An exposed-looking aromatic landmark, a helical phenylalanine, lay among the polar and acidic residues of the site examined on a GNAT-family acetyltransferase from Aerococcus christensenii. The binder was a nanobody, numbered sequentially along its chain. All structures and binding effects were model predictions, and experiments might show otherwise.

Target sequence: MRINYSTDLTSSLYGDSLTIRQEVFVKEQGVPFSQEIESEEGCTYFVIYDRVFPCGTARTFPLTSSTLKLQRFAVLKAYRKQSVGQRLIKAILKSATKNGYQELVLDAQTHAIGFYKKFGFEVISEEFLDAGILHRRMRCVLSALPSTSND

Starting nanobody: QVQLQESGGGLVQTGGSLRLSCKASGRDFSKLLMAWSRQAPGKQREFVASIFLSGRYTYYSGSVKGRFTVSRDNAKETVYLQMNDLKPEDSAVYYCAAFILGAKRGSGKKSEYWGRGTQVTVSS

This is the structural model for those sequences.
């Protein structure tokens, strides 16, 4: 599997990301379409491919010069439990470290907290509702990760 | 600002076809994500189809996939919805929507615009 990224909203990679987001968030989770298509500018979009088939996506947005936010993390149903999400999150953490960020934050759906904990994320907020779904904010301090120095 | 004008609605028999058009003005059409939604009386507005900037990427709701085709002509600043094999449950007001993907965060500018709608009525 390969992971590519782009900041170009006219790219085929962005089109692949948007298609996965519509399938997972709009169709599967019932997020209203207009709420899903929000704040697209200024993000880096990542897509993981199985050969030519896009199977997972996420985007990142710099909150500050030291803090990067992970958003729209989704894996197509057919590709779940095949380490697609693991490969994607590891690549994003590596990219964030290489680009000089000190931490990565996200708002995890309650059922996904255990997944993110495996990669060094810790819960830093109480539960809150977003688009009708319960979340908690999580943070990963990049300097604390044993493999991110990539020796 | 984006202004959207739908046209092409009307009365059609079950099994028939209609082609809706939506003319956009006020911004570079090639940078707009375009979508169609519909609303039947007493029901909530539902997503029908979307089409990405170049027209290469399209997405359809399950209720219309295989029967409806969204397309765009960027030179004419127009998005289309070809509706085939129409059913009475397709009767609704159809709305065109435009989304500005490059809208600056926190600018106070709208990033989402809607047309007035066009009525489609499918008789049994």
């Amino acid at each position: 599997m390969r992971i590519n990224y782009s900041t170009d909203l006219t790219s085929s990679l962005y089109g692949d990301s948007l298609t996965i987001r519509q399938e997972v968030f709009v169709k599967e989770q019932g997020v209203p379409f207009s709420q899903e298509i929000e704040s697209e500018e200024g993000c880096t979009y990542f897509v993981i491919y199985d050969r030519v088939f896009p199977c997972g996506t996420a985007r990142t947005f710099p909150l500050t010069s030291s803090t990067l936010k992970l958003q729209r993390f989704a894996v197509l149903k057919a590709y779940r439990k095949q380490s697609v999400g693991q490969r994607l999150i590891k690549a994003i953490l590596k990219s964030a470290t290489k680009n000089g960020y000190q931490e990565l934050v996200l708002d995890a759906q309650t059922h996904a907290i255990g997944f993110y904990k495996k990669f060094g994320f810790e819960v830093i907020s109480e539960e809150f509702l977003d688009a009708g779904i319960l979340h908690r904010r999580m943070r990963c301090v990049l300097s604390a990760l044993p493999s991110t120095s990539n020796d | 600002q984006v202004q959207l004008q739908e046209s092409g609605g009307g009365l059609v028999q079950t099994g028939g076809s209609l082609r809706l058009s939506c003319k956009a003005s006020g911004r570079d059409f090639s940078k707009l994500l375009m979508a169609w939604s519909r609303q039947a009386p007493g029901k909530q507005r539902e997503f029908v189809a979307s089409i990405f900037l170049s027209g290469r990427y399209t997405y359809y709701s399950g209720s219309v996939k295989g029967r409806f085709t969204v397309s765009r002509d960027n030179a004419k600043e127009t998005v289309y919805l070809q509706m085939n094999d129409l059913k009475p449950e397709d009767s609704a007001v159809y709305y065109c929507a435009a989304f500005i993907l490059g809208a600056k965060r926190g600018s106070g500018k709208k990033s989402e615009y809607w047309g007035r709608g066009t009525q489609v009525t499918v008789s049994s």

Each variant was built on and compared with the template, the best design up to that point. Changed residues always belonged to the binder.

## Variant 1

Leu53Trp+Phe99Tyr altered a CDR2 leucine resting on target Thr10 and a CDR3 phenylalanine packed against target Phe33, Ser34 and Ile37. The variant ranked far lower, with no reliable binding pose. Tryptophan may have been too bulky, but neither change was tested alone.

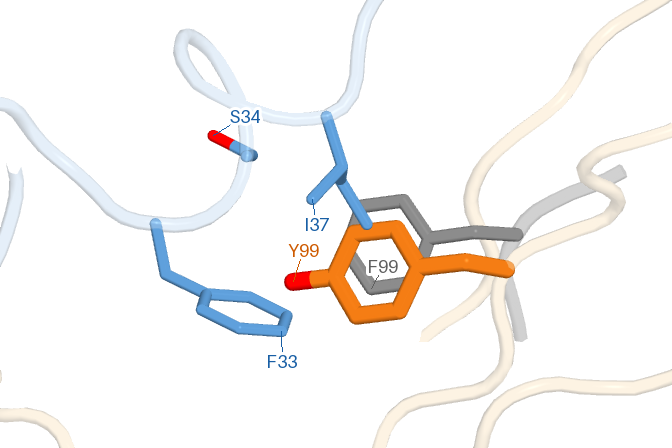
Phe99Tyr beside target Phe33, Ser34 and Ile37, with the old side chain gray, the new one orange and target residues blue. In every panel, a dashed line is a polar contact in that particular model; the description keeps to bonds found in a majority of the models.

## Variant 2

In Tyr59Ser+Leu101Val, the CDR2 tyrosine had packed on target Gln22 and hydrogen-bonded to Glu23, while the CDR3 leucine had touched target Tyr14 and Glu40. Predicted affinity was much lower, and the complex could not be modelled confidently. Both replacements were shorter and probably fell short of these partners.

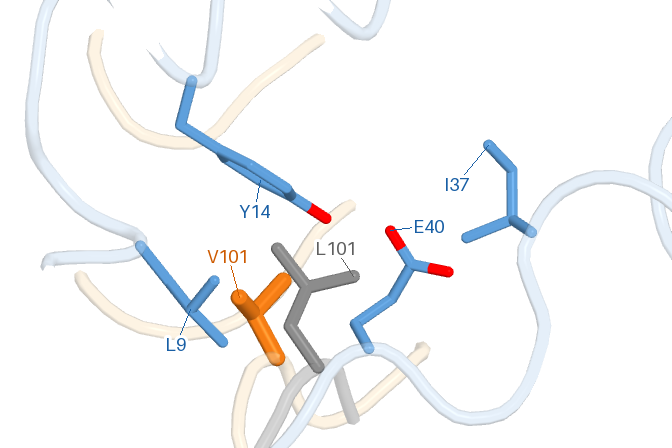
Leu101Val near target Leu9, Tyr14, Ile37 and Glu40.

## Variant 3

Tyr59Ser+Leu101Phe again removed the tyrosine bonded to target Glu23, this time enlarging the leucine against target Tyr14 and Glu40. Computed binding went down sharply, leaving no trustworthy pose. Added bulk at 101 did not rescue the serine variant, although the ring could have caused trouble of its own.

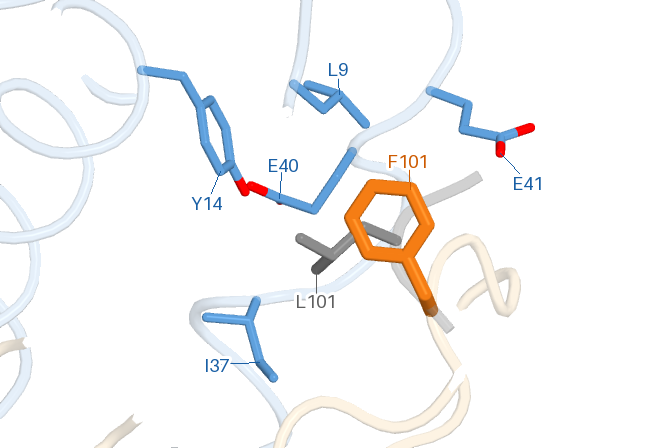
Leu101Phe near target Tyr14, Ile37, Glu40 and Glu41.

## Variant 4

Phe99Tyr+Arg105Tyr changed the ring against target Phe33 and a CDR3 arginine that touched target Ser39 and Phe61 and hydrogen-bonded to the backbones of Ser39 and Glu41. The pair was predicted to be very harmful, and placement became uncertain. Tyrosine probably could not reproduce arginine's flexible reach to backbone oxygens.

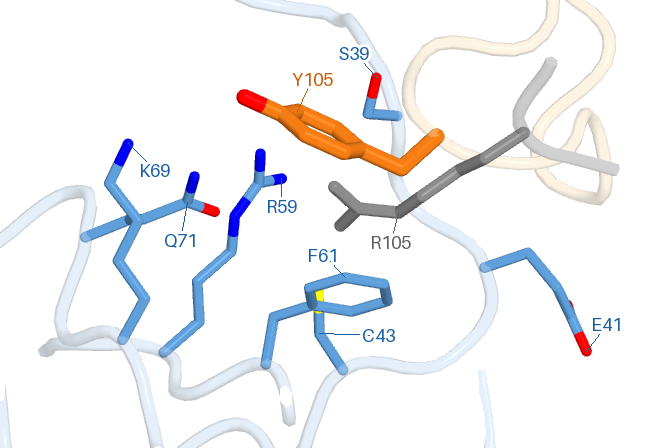
Arg105Tyr, laid onto the template's pose, near target Ser39, Glu41, Arg59 and Phe61.

## Variant 5

Phe52Ile+Tyr59Thr replaced two CDR2 rings, one lying on target Tyr14, Gly15 and Leu18, the other on Gln22 and Glu23. The variant was predicted to bind far worse and had no dependable pose. Short, branched side chains plausibly covered this helix less well.

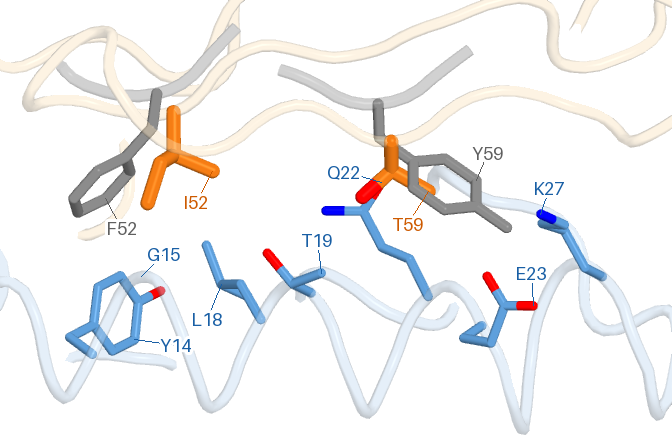
Phe52Ile+Tyr59Thr along target Tyr14, Gly15, Leu18, Gln22 and Glu23.

## Variant 6

Tyr57Phe+Phe99Met involved the ring beside target Phe33 and a CDR2 tyrosine that lay over target Ser12, Gly15 and Asp16, hydrogen-bonding to Asp16 and the Ser12 backbone. It ranked much lower, without a convincing complex. Losing the hydroxyl at 57, the ring at 99, or both could have been responsible.

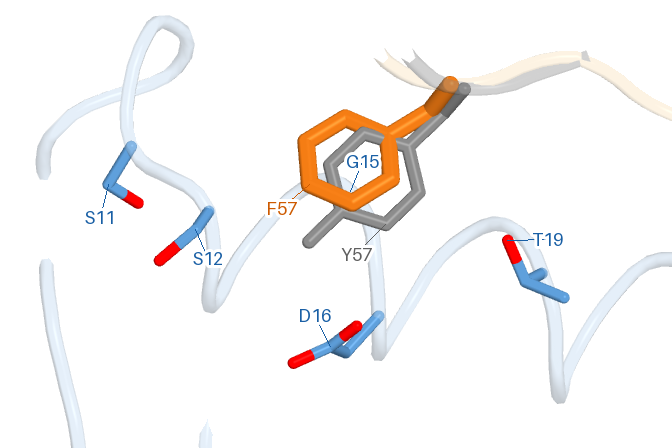
Tyr57Phe near target Ser12, Gly15 and Asp16.

## Variant 7

Ser50His+Leu101Ile changed a CDR2 serine that hydrogen-bonded to target Gln22 and touched Phe33, along with the leucine on target Tyr14 and Glu40. Predicted affinity fell steeply, and no clear pose emerged. Histidine may have crowded the serine's space, though the altered branching at 101 could also have mattered.

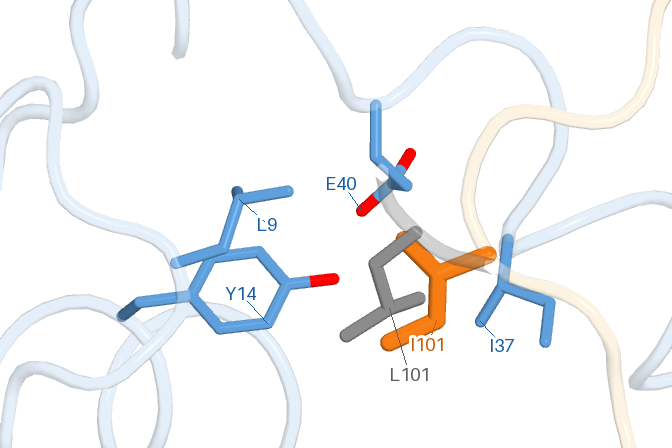
Leu101Ile near target Leu9, Tyr14, Ile37 and Glu40.

## Variant 8

Tyr57Phe+Phe99Tyr removed the hydroxyl from the ring bonded to target Ser12 and Asp16 and added one to the ring against target Phe33. Computed binding went far down, with the pose unresolved. Both variants carrying Phe57 had now fared badly, suggesting that the hydroxyl mattered without proving it.

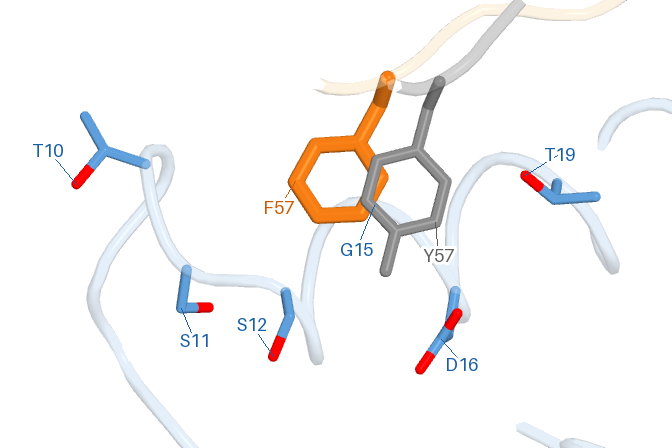
Tyr57Phe beside target Ser11, Ser12, Gly15 and Asp16.

## Variant 9

Gly55Ala+Phe99Tyr combined a change at a CDR2 glycine lacking steady target contact with one at the ring on target Phe33, Ser34 and Ile37. The variant was predicted to bind better and became the template.

Tyr99 kept Phe33 and Ser34 but lost Ile37, Ala55 made no steady contact, and binder Arg105 lost its bond to the target Glu41 backbone. These contacts did not explain the gain. Tyr99 was evidently acceptable here, so its earlier partners may have caused those losses, or Ala55 may have compensated by stiffening its loop.

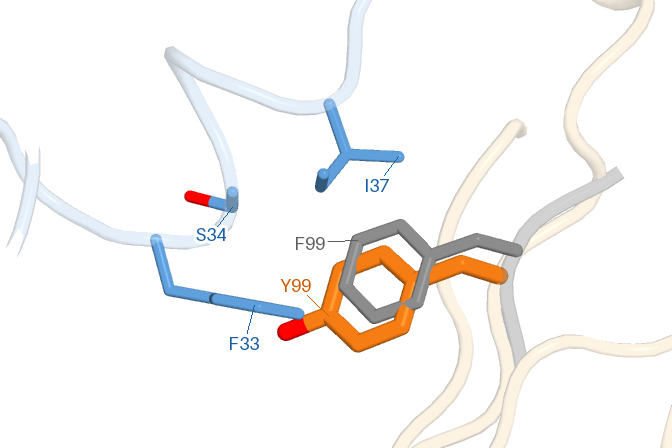
Phe99Tyr against target Phe33, Ser34 and Ile37.

## Variant 10

Ala35Gly removed a CDR1 methyl group that only grazed target Phe33. This was predicted to be strongly harmful, and the model lost confidence in the pose. So light a contact hardly explained the result; glycine may have loosened the nanobody's underlying strand.

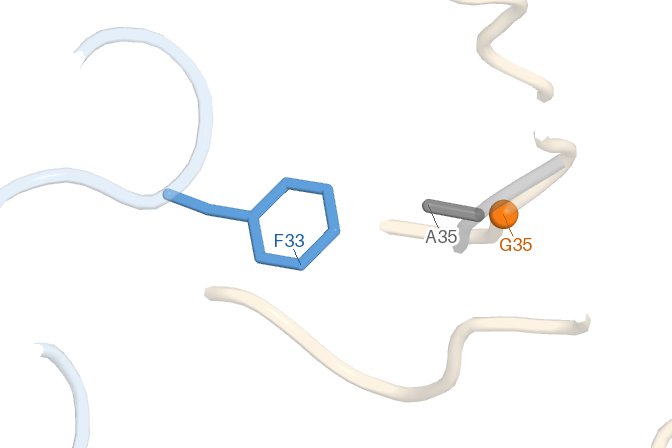
Ala35Gly beside target Phe33.

## Variant 11

Ser50Ala+Glu112Asp altered the serine that met target Gln22 and Phe33 and a CDR3 glutamate hydrogen-bonded to target Ser34. The variant ranked far below the template and could not be placed reliably. Alanine lacked the hydroxyl and aspartate had less reach, so either hydrogen bond might have been decisive.

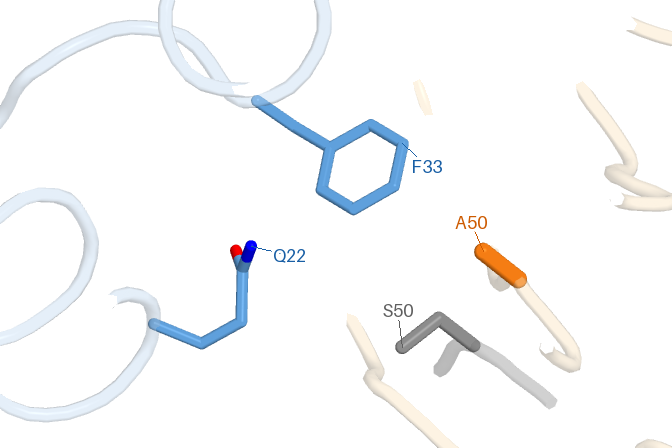
Ser50Ala near target Gln22 and Phe33.

## Variant 12

Arg105Tyr alone replaced an arginine that, in this template, merely brushed target Ser39. Predicted affinity was far lower, with no credible pose. The faint contact did not account for this, but a positive charge may have suited the acidic stretch around target Glu38, Glu40 and Glu41.

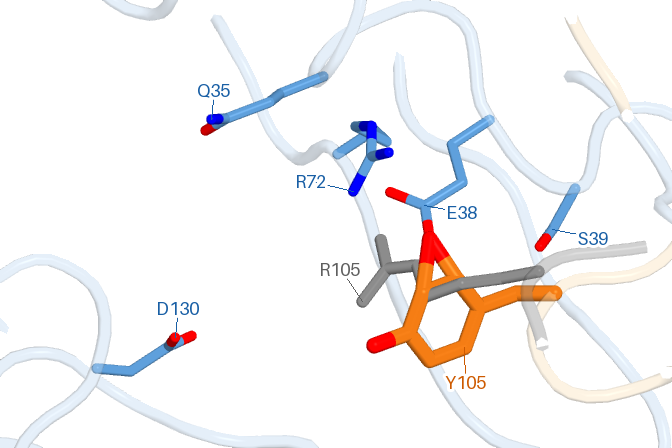
Arg105Tyr near target Gln35, Glu38 and Ser39.

## Variant 13

Tyr59His changed the ring that packed on target Gln22 and Glu23 and hydrogen-bonded to the latter. It was predicted to bind much worse, in no well-defined orientation. Like serine and threonine, histidine could donate a hydrogen bond but probably lacked tyrosine's reach.

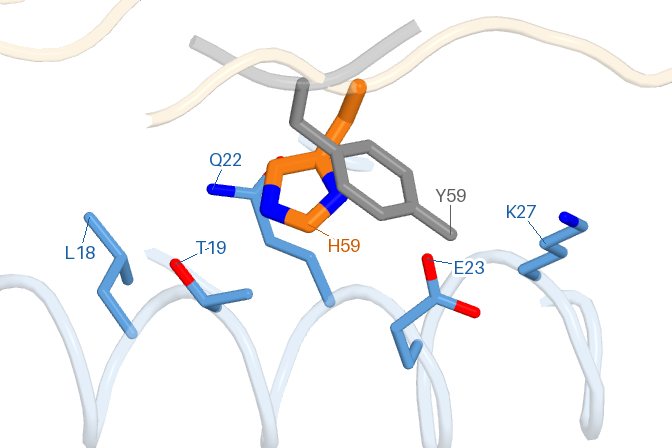
Tyr59His near target Gln22, Glu23 and Lys27.

## Variant 14

Leu33Phe+Arg105Asn enlarged the binder's CDR1 leucine, which packed on the target's Phe33, and replaced the arginine skimming target Ser39. Computed binding dropped heavily, and the pose was again uncertain. Crowding at position 33 and lost charge at 105 were both plausible causes.

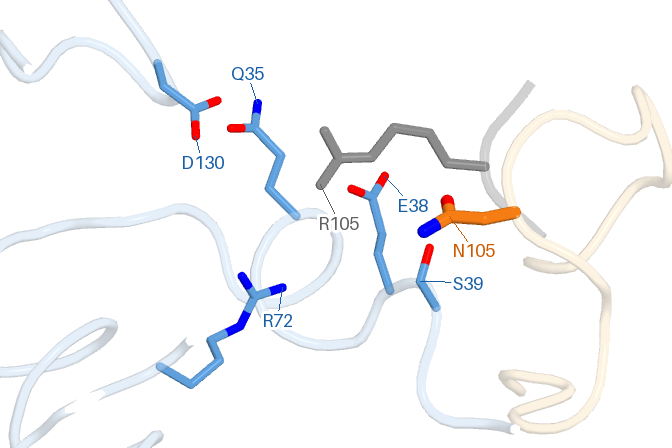
Arg105Asn, laid onto the template's pose, near target Gln35, Glu38 and Ser39.

## Variant 15

Phe52Tyr+Ala103Val changed the ring then resting on target Gly15 and Leu18 and a CDR3 alanine without steady target contact. The pair was predicted to be helpful and was carried forward.

Tyr52 hydrogen-bonded to the backbone of target Leu9 and packed on Leu9, Tyr14 and Leu18, while Val103 lightly touched target Glu41. Keeping the ring while adding a polar anchor seemed the likelier benefit, although the changes were not separated.

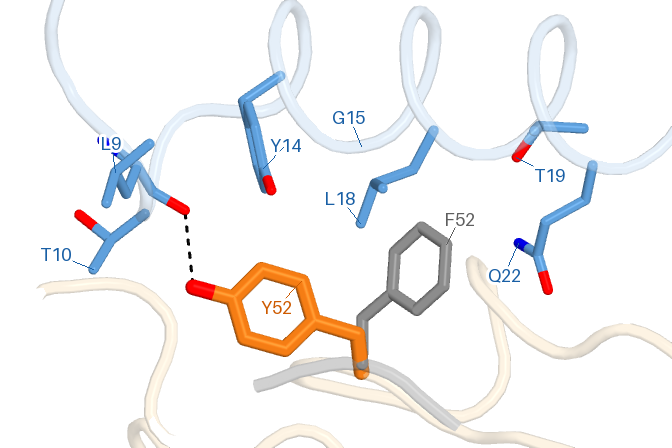
Phe52Tyr among target Leu9, Tyr14, Gly15 and Leu18.

## Variant 16

Arg105Phe replaced an arginine that now packed on target Ser39 and Phe61, close to the like charge of target Arg59. The variant ranked far lower.

Phe105 barely reached Ser39, and binder Tyr99 and Glu112 both lost hydrogen bonds to target Ser34. Any relief from repulsion was apparently outweighed. Together with the tyrosine and asparagine variants, this suggested that arginine's length and charge helped seat CDR3.

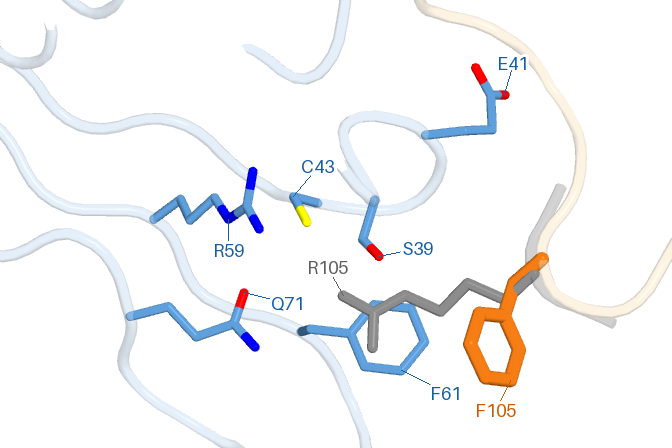
Arg105Phe near target Ser39, Glu41, Arg59 and Phe61.

## Variant 17

Leu33Ile+Leu53Asp changed the binder leucines lying against target Phe33 and Thr10, respectively. Predicted affinity was lower, and the template was retained.

Ile33 packed on target Leu18 instead of Phe33, and Asp53 had no steady partner. Reduced cover of Phe33 or a new negative charge near an already acidic site could have explained the decline.

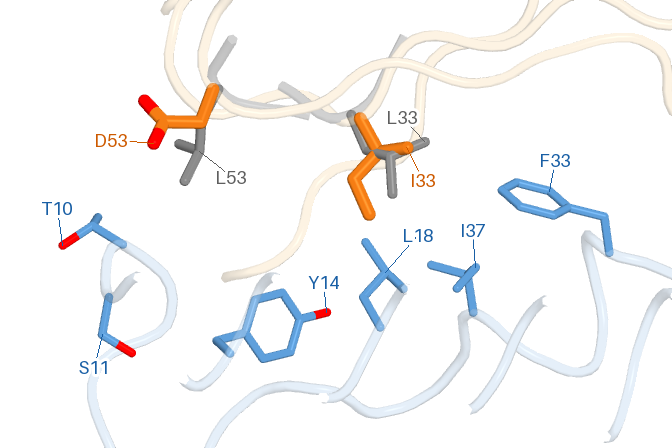
Leu33Ile+Leu53Asp near target Thr10, Leu18 and Phe33.

## Variant 18

Gly102Phe put a ring on a CDR3 glycine that had only marginal contact with target Leu9 and Glu41. Computed binding went up, and the change was kept.

Phe102 packed on target Leu9 and Thr10. Binder Tyr52 gained contact with target Gly15, while Leu53 lost Thr10. The ring probably filled open space against the target loop and buried more nonpolar surface.

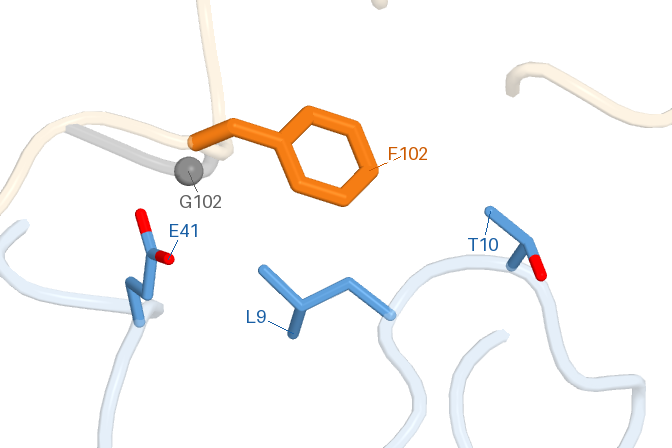
Gly102Phe near target Leu9, Thr10 and Glu41.

## Final design and target preferences

Variant 18 was the best design overall, carrying Phe52Tyr+Gly55Ala+Phe99Tyr+Gly102Phe+Ala103Val. It ranked far above the starting nanobody and had a confidently predicted interface.

Final sequence: QVQLQESGGGLVQTGGSLRLSCKASGRDFSKLLMAWSRQAPGKQREFVASIYLSARYTYYSGSVKGRFTVSRDNAKETVYLQMNDLKPEDSAVYYCAAYILFVKRGSGKKSEYWGRGTQVTVSS

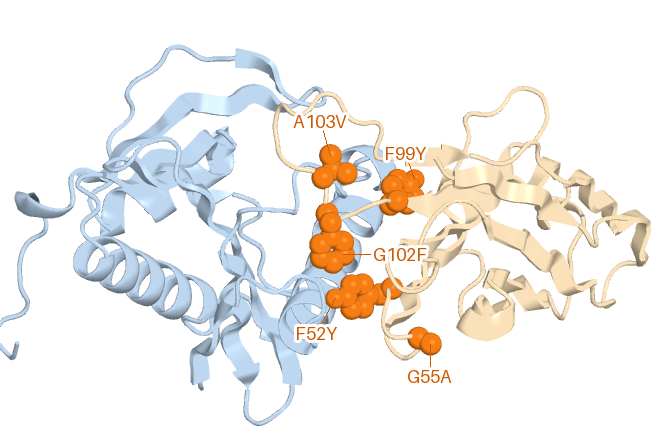
The final complex, with the target pale blue, the binder pale orange and side chains differing from the start as orange spheres.

The predictions favored surrounding target Phe33 with binder Leu33, framework Phe47, a small hydroxyl-bearing Ser50 and an aromatic residue at 99. Polar groups completed this patch, with binder Ser50 bonding to target Gln22, and binder Tyr99 and Glu112 to target Ser34.

Along the neighboring helix and loop, they favored CDR2 tyrosines that both packed and hydrogen-bonded: Tyr52 to the target Leu9 and Ser11 backbones, Tyr57 to target Asp16 and the Ser12 backbone, and Tyr59 to target Glu23. In CDR3 they favored leucine at 101 against target Tyr14, a ring at 102 over target Leu9 and Thr10, and arginine at 105 beside target Phe61.

The clearest changes to avoid, each predicted to be harmful alone, were glycine at binder position 35, histidine at 59, and tyrosine or phenylalanine at 105. Removing the hydroxyl at 50 or 57, or replacing the leucines at 33, 53 or 101, also appeared unfavorable, though only in paired changes.